Scientist: The target is the inward rectifier potassium channel C-terminal domain-containing protein from Pieris macdunnoughi, possibly just one domain of it: MFSKYAIINQRDGNLCMMFRVGNTRKSRIIASNINAYLIKYVADGIDLLNYHQIKLDLKVDASDDVLFIFPLTAVHKIDQRSPFFNVSAKDLLKCNVEILVVFEGTIESTGQPVQTKSSYISNEILWGRRYLEPYYYKKSKHGFVIDFSKFDETYRVNTPLCTAKELFTYYKNRSLRRLH

The starting design is a 72-residue minibinder: MTIKEIAKEIVKEAKELKDEEKVEKLFKKYVEEYGGDPRQFILDLLDAIEEEVPDDPELLDLIMKAGYNVVQ

Here is the predicted structure of the unmutated complex.
């Protein structure tokens, strides 16, 4: 289960694109792998299968959740190697972007492989948002409860609208002005 | 009113409001009056607002974020 929206915010001075993956199955999932691809279509009228794909570097937020019990956040750091390095909030609105996301794993109880796919288009990638935490501790159950009704919820955070390239240049210049 | 005239009016009113949510309502008002494609209309407005170049980077940032949030 993928989040309805992908998001972009600033983390430790870096712009990051993120999406959420949740396990709605009763069974645990092991050996999970999450990939994302930027899809660029070359339209020549008839052949819609002509496209370029660029694999996005992903890191999953730190978790010892080998069994995929809690929702995961996949993070693409927008650095110099990213196809989004020179893409501003305004550019994203103007572009026809499609990001294909793929989750793969193994159902622990049966050993069967699973694959789930989704995509995010330009207006499904929300700039200046963070995901709401979808779980809380419940004393009566002696553990965390996941509220999947909040799985897709986001809230606004102050995020630069400029490109990651402009942001990188800005911080570099501030460092150079400090002689000590 | 032209896009440029609307952009000037938004900058003028945002300077008095200084509130992102109120500026969002202002964008929505103009979108409703426009009656066309709201996404392209907002994009054209944001381009025009950047050309106004107010000598207040924080005000410009507030207006740009308000417009962007309306179009999302």
């Amino acid at each position: 289960m993928f989040s309805k929206y992908a998001i972009i915010n600033q983390r430790d001075g870096n712009l990051c694109m993120m999406f959420r993956v949740g396990n709605t199955r009763k069974s645990r999932i092991i050996a999970s792998n999450i990939n994302a691809y930027l899809i660029k279509y070359v339209a020549d009228g008839i052949d819609l299968l002509n496209y370029h794909q660029i694999k996005l570097d992903l890191k999953v937020d730190a978790s010892d959740d080998v069994l995929f019990i809690f929702p995961l956040t996949a993070v693409h750091k927008i650095d110099q190697r990213s196809p989004f390095f020179n893409v501003s909030a305004k550019d994203l609105l103007k572009c026809n972007v499609e990001i294909l996301v793929v989750f793969e794993g193994t159902i622990e109880s049966t050993g069967q492989p699973v694959q789930t796919k989704s995509s995010y288009i330009s207006n499904e990638i929300l700039w200046g948002r963070r995901y709401l935490e979808p779980y809380y501790y419940k004393k009566s159950k002696h553990g965390f409860v996941i509220d999947f009704s909040k799985f897709d919820e986001t809230y606004r955070v102050n995020t630069p609208l400029c490109t990651a390239k402009e942001l990188f240049t800005y911080y570099k210049n501030r460092s150079l002005r400090r002689l000590h | 009113m032209t896009i440029k005239e609307i952009a000037k009016e938004i900058v003028k009113e945002a300077k008095e409001l200084k509130d992102e949510e109120k500026v969002e309502k202002l964008f929505k008002k103009y979108v409703e009056e426009y009656g066309g494609d709201p996404r392209q209309f907002i994009l054209d407005l944001l381009d025009a607002i950047e050309e106004e170049v107010p000598d207040d980077p924080e005000l410009l940032d507030l207006i740009m974020k308000a417009g962007y949030n309306v179009v999302q």

Where do they meet?

Colleague: The site includes the target's helical A89, K90, L93 and K94, strand residues L126, W127, R129 and R156, and loop residues N158 and L161. The binder faces it with helices 2, 3 and 4 and its terminal Q72. All structures and binding effects here are predictions from computer-built interfaces, not measurements.

Scientist: Take R39M. The binder's R39, in helix 3, hydrogen-bonds to the backbone of target L93.

Colleague: Predicted binding is essentially unchanged, so the starting design remains the current lead. M39 packs against L93 instead, and binder V71 loses touch with that leucine. Nonpolar contact may make up for the missing hydrogen bond.

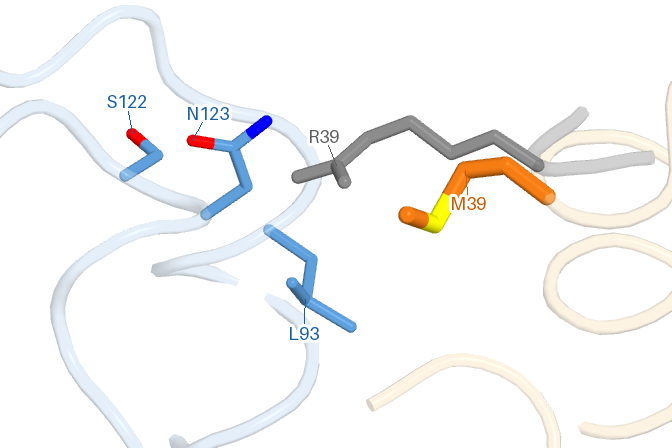
R39M near target L93, S122 and N123, with the old side chain gray, the new one orange and target residues blue. The close-ups each come from a single predicted structure, whose polar contacts are dashed; some don't hold up in repeat predictions, and the text doesn't count them.

Scientist: What about K65N/Y68F in helix 4? K65 hydrogen-bonds to target N158 and touches L161, while Y68 lies against A89, L93 and W127.

Colleague: That candidate is predicted to tie with the current lead and is set aside. N65 keeps only L161. F68 retains the tyrosine's partners and adds L161, while V71 again leaves L93. The hydrogen bond and tyrosine hydroxyl seem dispensable, unless the substitutions offset each other.

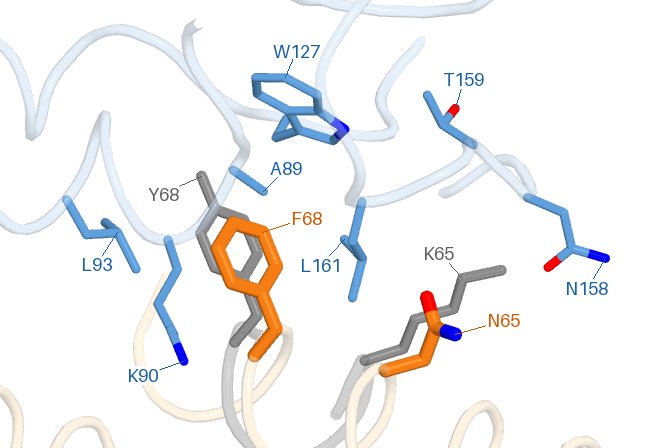
K65N/Y68F beside target A89, L93, W127, N158 and L161.

Scientist: Binder E24 in helix 2 forms a salt bridge with target R156, and E50 in helix 3 forms one with K90. How does E24A/E50I fare?

Colleague: It brings a predicted loss, with no reliable binding pose. Neither replacement can pair with a positive charge, which probably matters, though I cannot say which missing bridge costs more.

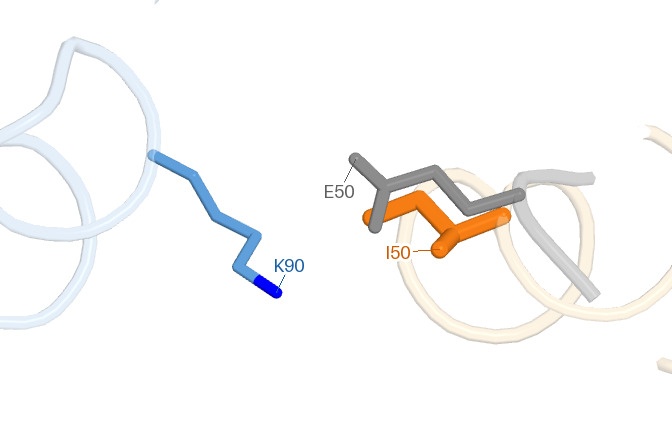
E50I beside target K90.

Scientist: And Y68I alone, replacing the ring that rests on target A89, L93 and W127?

Colleague: A predicted gain makes this the current lead. I68 contacts L93 and L161, and binder Q72 now packs against W127. A compact, branched side chain may fit this hydrophobic patch better and leave room for Q72.

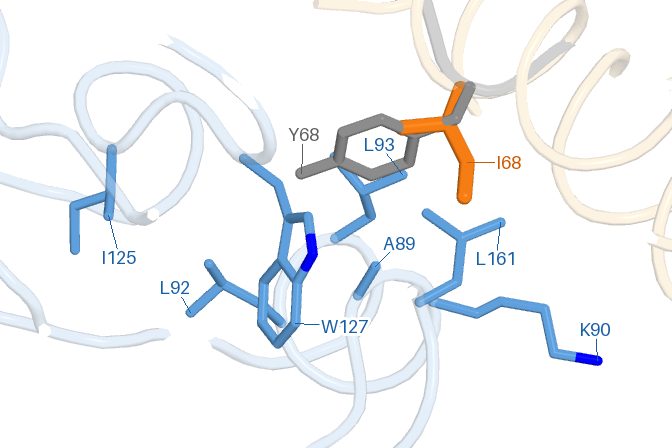
Y68I among target A89, L93, W127 and L161.

Scientist: Suppose the glutamates paired with target R156 and K90 are changed through E24R/E50Q.

Colleague: The result is a predicted loss. R24 puts positive charge beside R156, and Q50 offers K90 only a neutral hydrogen bond. Other contacts shift, with binder D47 losing K94 and Q72 no longer packing on W127. Repulsion and weaker charge pairing are both plausible causes.

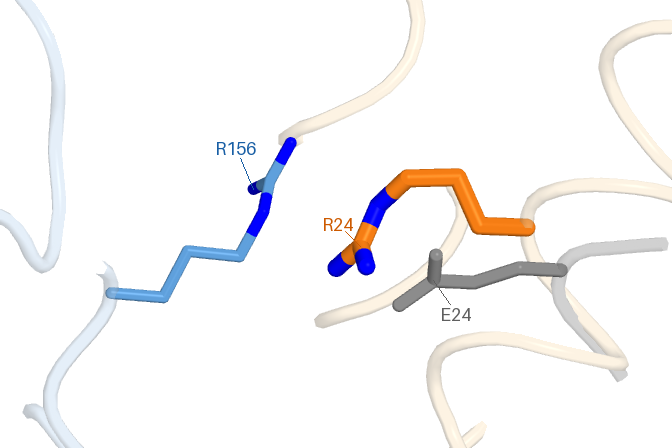
E24R beside target R156.

Scientist: D47, in the binder's helix 3, bridges to both target K90 and K94. What does D47A do?

Colleague: On its own it causes a predicted loss. Alanine makes no lasting target contact, which suggests these lysines favor an acidic partner here.

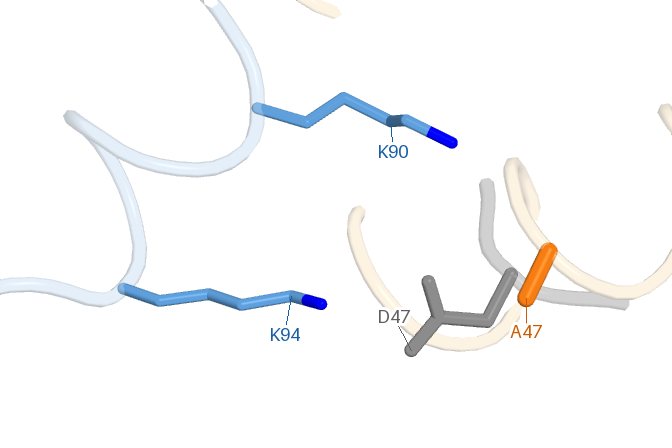
D47A near target K90 and K94.

Scientist: Consider D61N/Q72N. D61 in helix 4 only grazes target L161. Q72 packs against L126 and W127 and hydrogen-bonds to the W127 backbone.

Colleague: The pair registers a predicted loss. N61 still just brushes L161, while N72 keeps the hydrogen bond and L126 but loses the W127 packing. Shorter reach may be responsible, although removing the charge at 61 could contribute.

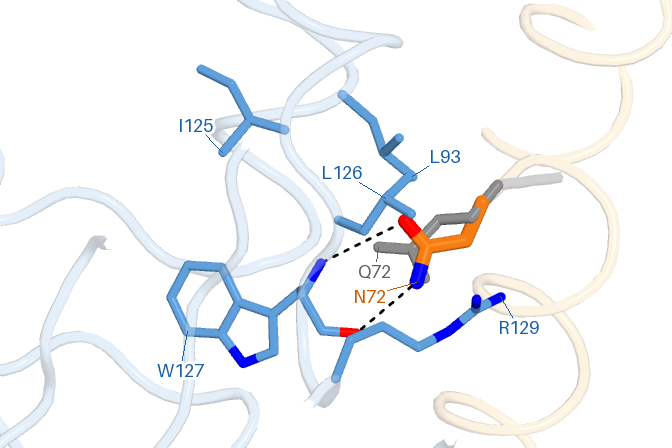
Q72N near target L126, W127 and R129.

Scientist: How about L43F/D55N? L43 in helix 3 touches target L93 and K94, and D55 sits in a loop without a persistent target contact.

Colleague: Together they yield a predicted gain and join Y68I in the current lead. F43 spans K90, L93 and K94, while N55 stays out of contact. Binder R39 adds a hydrogen bond to the L92 backbone, L46 meets K90, and I68 trades L93 for A89. The D47 bridge to K94 and the V71 contact with L93 disappear. The ring plausibly covers the leucine and the lysines' hydrocarbon stems, but this pair cannot separate its effect from D55N.

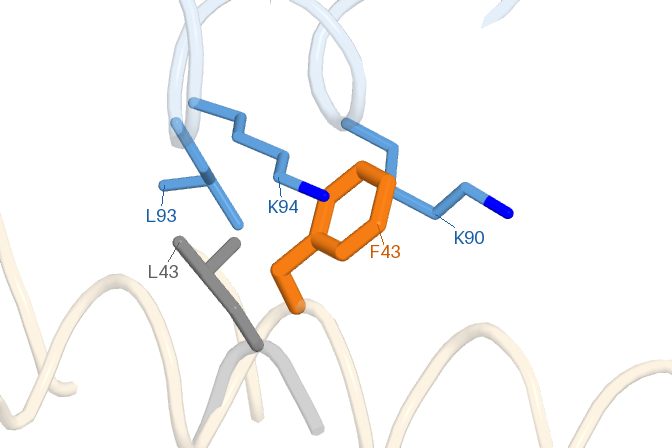
L43F against target K90, L93 and K94.

Scientist: The binder's N69, in helix 4, leans on target R156. What happens with N69Q?

Colleague: There is a large predicted loss. Q69 keeps R156 and adds hydrogen bonds to R129 and the W127 backbone, but R39 loses L92, L46 loses K90 and I68 loses A89. The new bonds may come at the price of a poorer fit elsewhere.

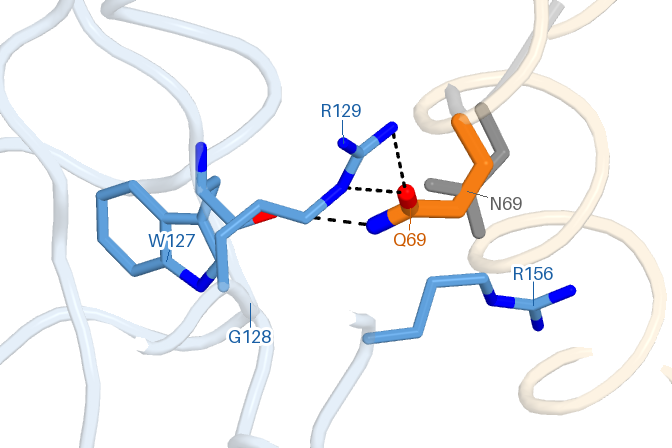
N69Q near target W127, R129 and R156.

Scientist: What if F43Q replaces the ring lying across target K90, L93 and K94?

Colleague: That gives a predicted loss. Q43 hydrogen-bonds to the L93 backbone and still touches L93 and K94, but not K90. D47 regains K94, while R39 loses L92 and L46 loses K90. Because only position 43 changes, this supports the value of a broad nonpolar side chain there.

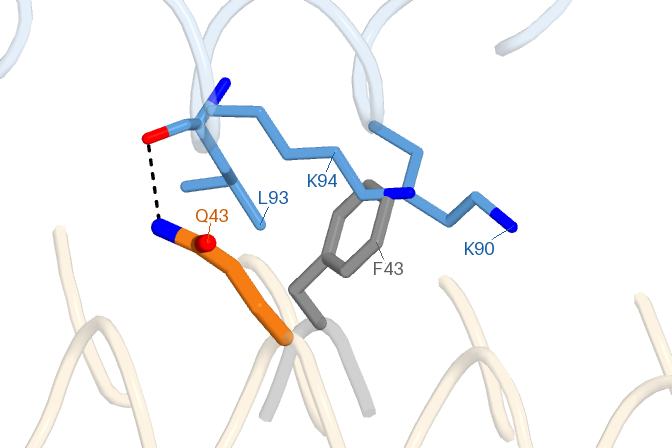
F43Q beside target K90, L93 and K94.

Scientist: Take E50A/K65E. E50 pairs with target K90, and K65 contacts N158 and L161.

Colleague: The predicted loss is large, and the binder finds no convincing placement. Alanine removes a salt bridge while glutamate reverses the charge at 65, so either could be responsible. Every candidate so far that alters E50 does worse, though always with a second substitution.

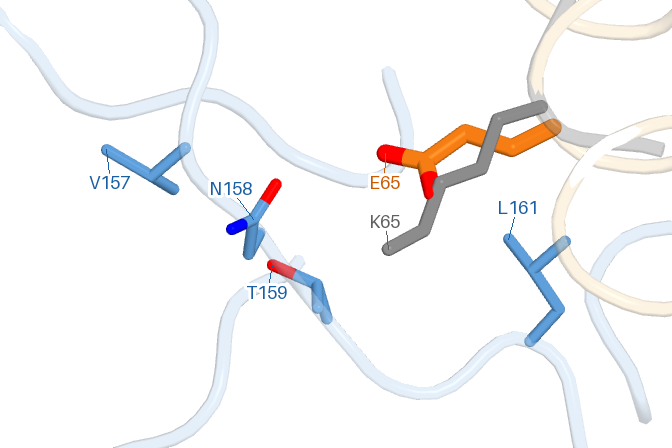
K65E near target N158, T159 and L161.

Scientist: And R39F/Q72Y? R39 now hydrogen-bonds to the target's L92 and L93 backbones and packs against L93 and N123. Q72 still engages L126 and W127.

Colleague: This candidate suffers a large predicted loss. F39 keeps the packing without the hydrogen bonds. Y72 touches L92, L93, L126 and W127 and hydrogen-bonds to the A89 and L93 backbones and to R129, giving up the W127 backbone bond. Losing the original bonds may matter, but such extensive new contact leaves the size of the drop unexplained.

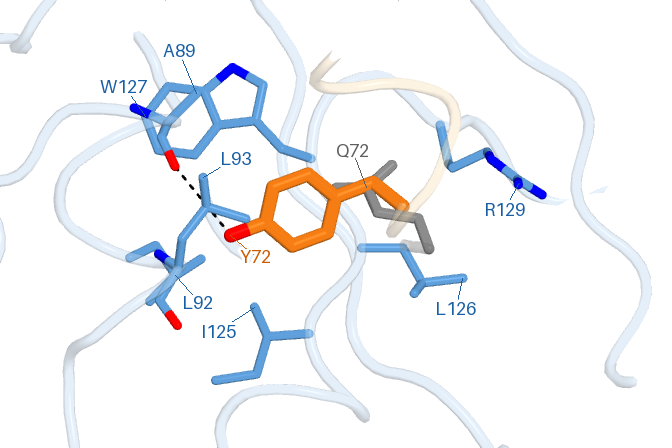
Q72Y among target A89, L92, L93, L126, W127 and R129.

Scientist: Binder Q40 in helix 3 scarcely reaches target K94. How does Q40W turn out?

Colleague: It produces a large predicted loss and no trustworthy pose. Tryptophan may be too bulky for this edge of the interface, though there are no contacts to confirm that.

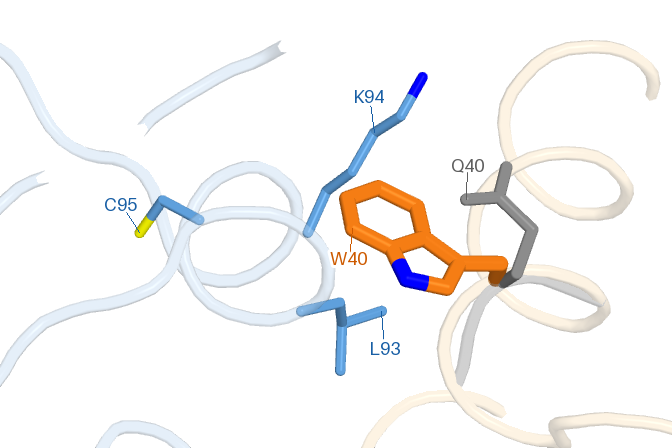
Q40W laid onto the current lead's pose, near target L93, K94 and C95.

Scientist: What about L46V, where the helix 3 leucine rests against target K90?

Colleague: A large predicted loss follows. V46 still touches K90, so the contacts do not explain it. Valine is shorter and less favorable in helices, which could weaken the packing or the binder's own fold.

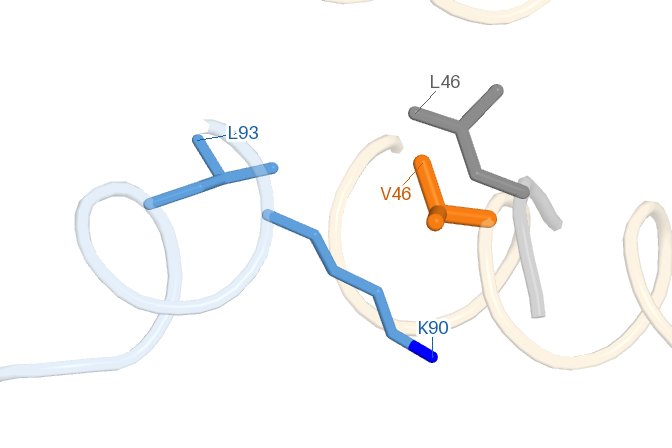
L46V near target K90 and L93.

Scientist: K65 hydrogen-bonds to target N158 and packs against L161. What does K65Q change?

Colleague: Predicted binding holds about level, and the current lead stays. Q65 keeps L161 without the N158 bond, as asparagine does. Neither that bond nor the positive charge appears essential.

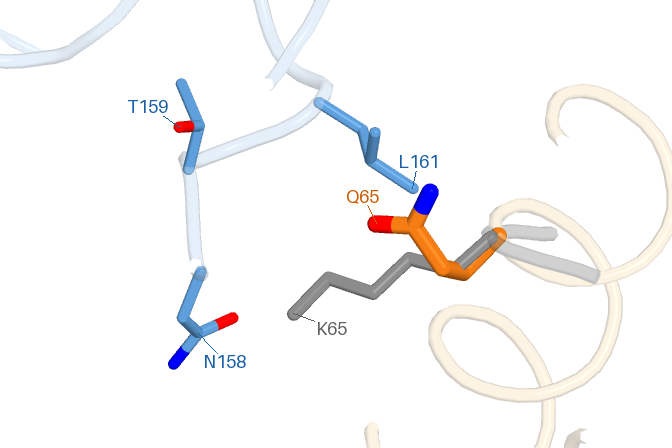
K65Q beside target N158, T159 and L161.

Scientist: I68 currently touches target A89 and L161. What about I68M?

Colleague: Methionine incurs a large predicted loss. It keeps A89 and exchanges L161 for L93, while R39 loses L92 and L46 loses K90. Since isoleucine also beats tyrosine, I infer that its compact shape matters beyond being hydrophobic.

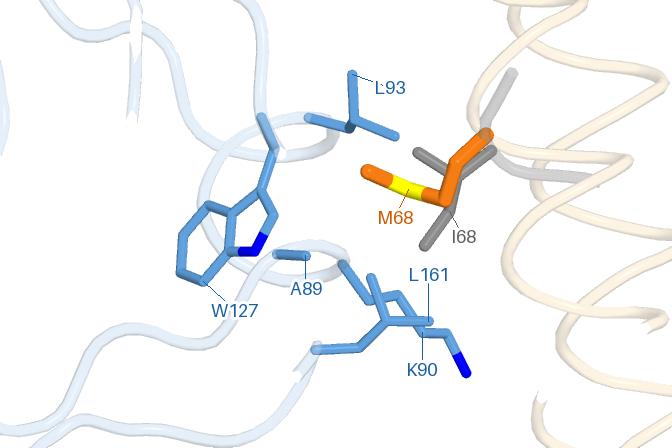
I68M among target A89, L93, W127 and L161.

Scientist: Consider R39L/Q72M. R39 hydrogen-bonds to the target backbone at L92 and L93, and Q72 does so at W127.

Colleague: This is a large predicted loss, with no dependable pose. Neither new side chain can donate a hydrogen bond. The earlier tolerance of R39M points toward Q72, but that comparison uses a different lead, so the blame remains uncertain.

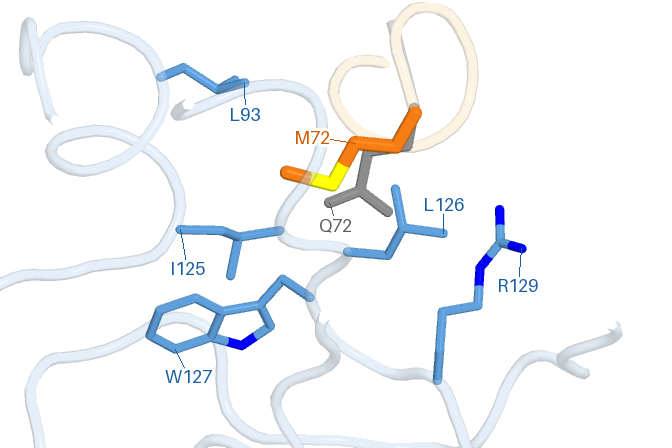
Q72M near target L126, W127 and R129.

Scientist: How does L46F/N69Y fare? L46 packs against target K90, and N69 against R156.

Colleague: It delivers a predicted gain and becomes the current lead. F46 reaches both K90 and L93, and Y69 stays against R156. Binder Q40 now packs on K94, and I68 swaps L161 for L93. A larger side chain at 46 would fit the loss with valine, and a tyrosine ring can stack on arginine, but neither substitution can take sole credit.

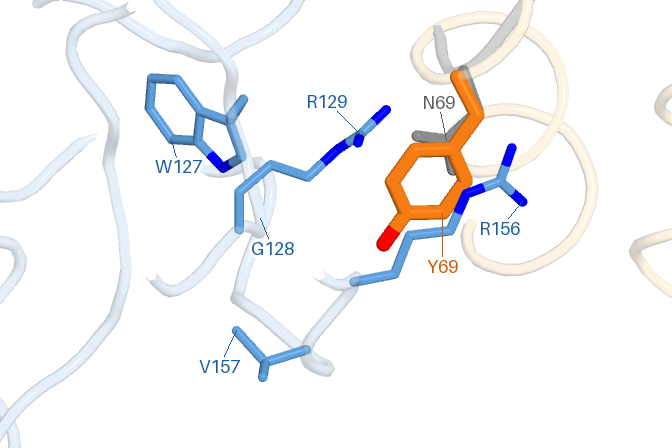
N69Y near target W127, R129 and R156.

Scientist: Which design comes out best overall?

Colleague: The one carrying L43F/L46F/D55N/Y68I/N69Y, with a confidently modelled interface and a large predicted gain over the start. Its sequence is: MTIKEIAKEIVKEAKELKDEEKVEKLFKKYVEEYGGDPRQFIFDLFDAIEEEVPNDPELLDLIMKAGIYVVQ

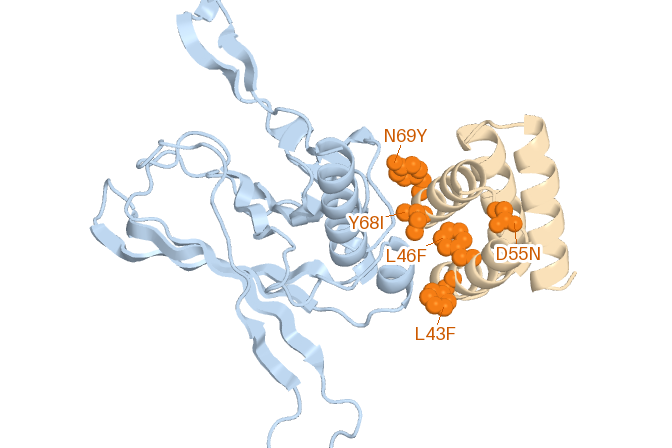
The final complex, with the target pale blue, the binder pale orange and side chains that differ from the start as orange spheres.

Scientist: So what does this target want from a binder?

Colleague: The predictions favor nonpolar cover over target A89, L93 and the stems of K90 and K94, supplied by binder F43, F46 and a compact I68. They favor acidic partners for the target's positive charges, with D47 and E50 facing K90 and E24 facing R156, and the evidence is clearest for D47. The best design also sets Y69 against R156 and keeps R39 and Q72 hydrogen-bonded to the target backbone. Position 65 accepts a neutral amide.

They disfavor removing those acids, placing positive charge beside R156, and replacing Q72, although the changes at 24, 50 and 72 all come in pairs. Individually, they argue against tryptophan at 40, glutamine at 43 or 69, valine at 46 and methionine at 68. Extra hydrogen bonds appear to be a poor trade when they disturb the packing around the target's K90 and L93.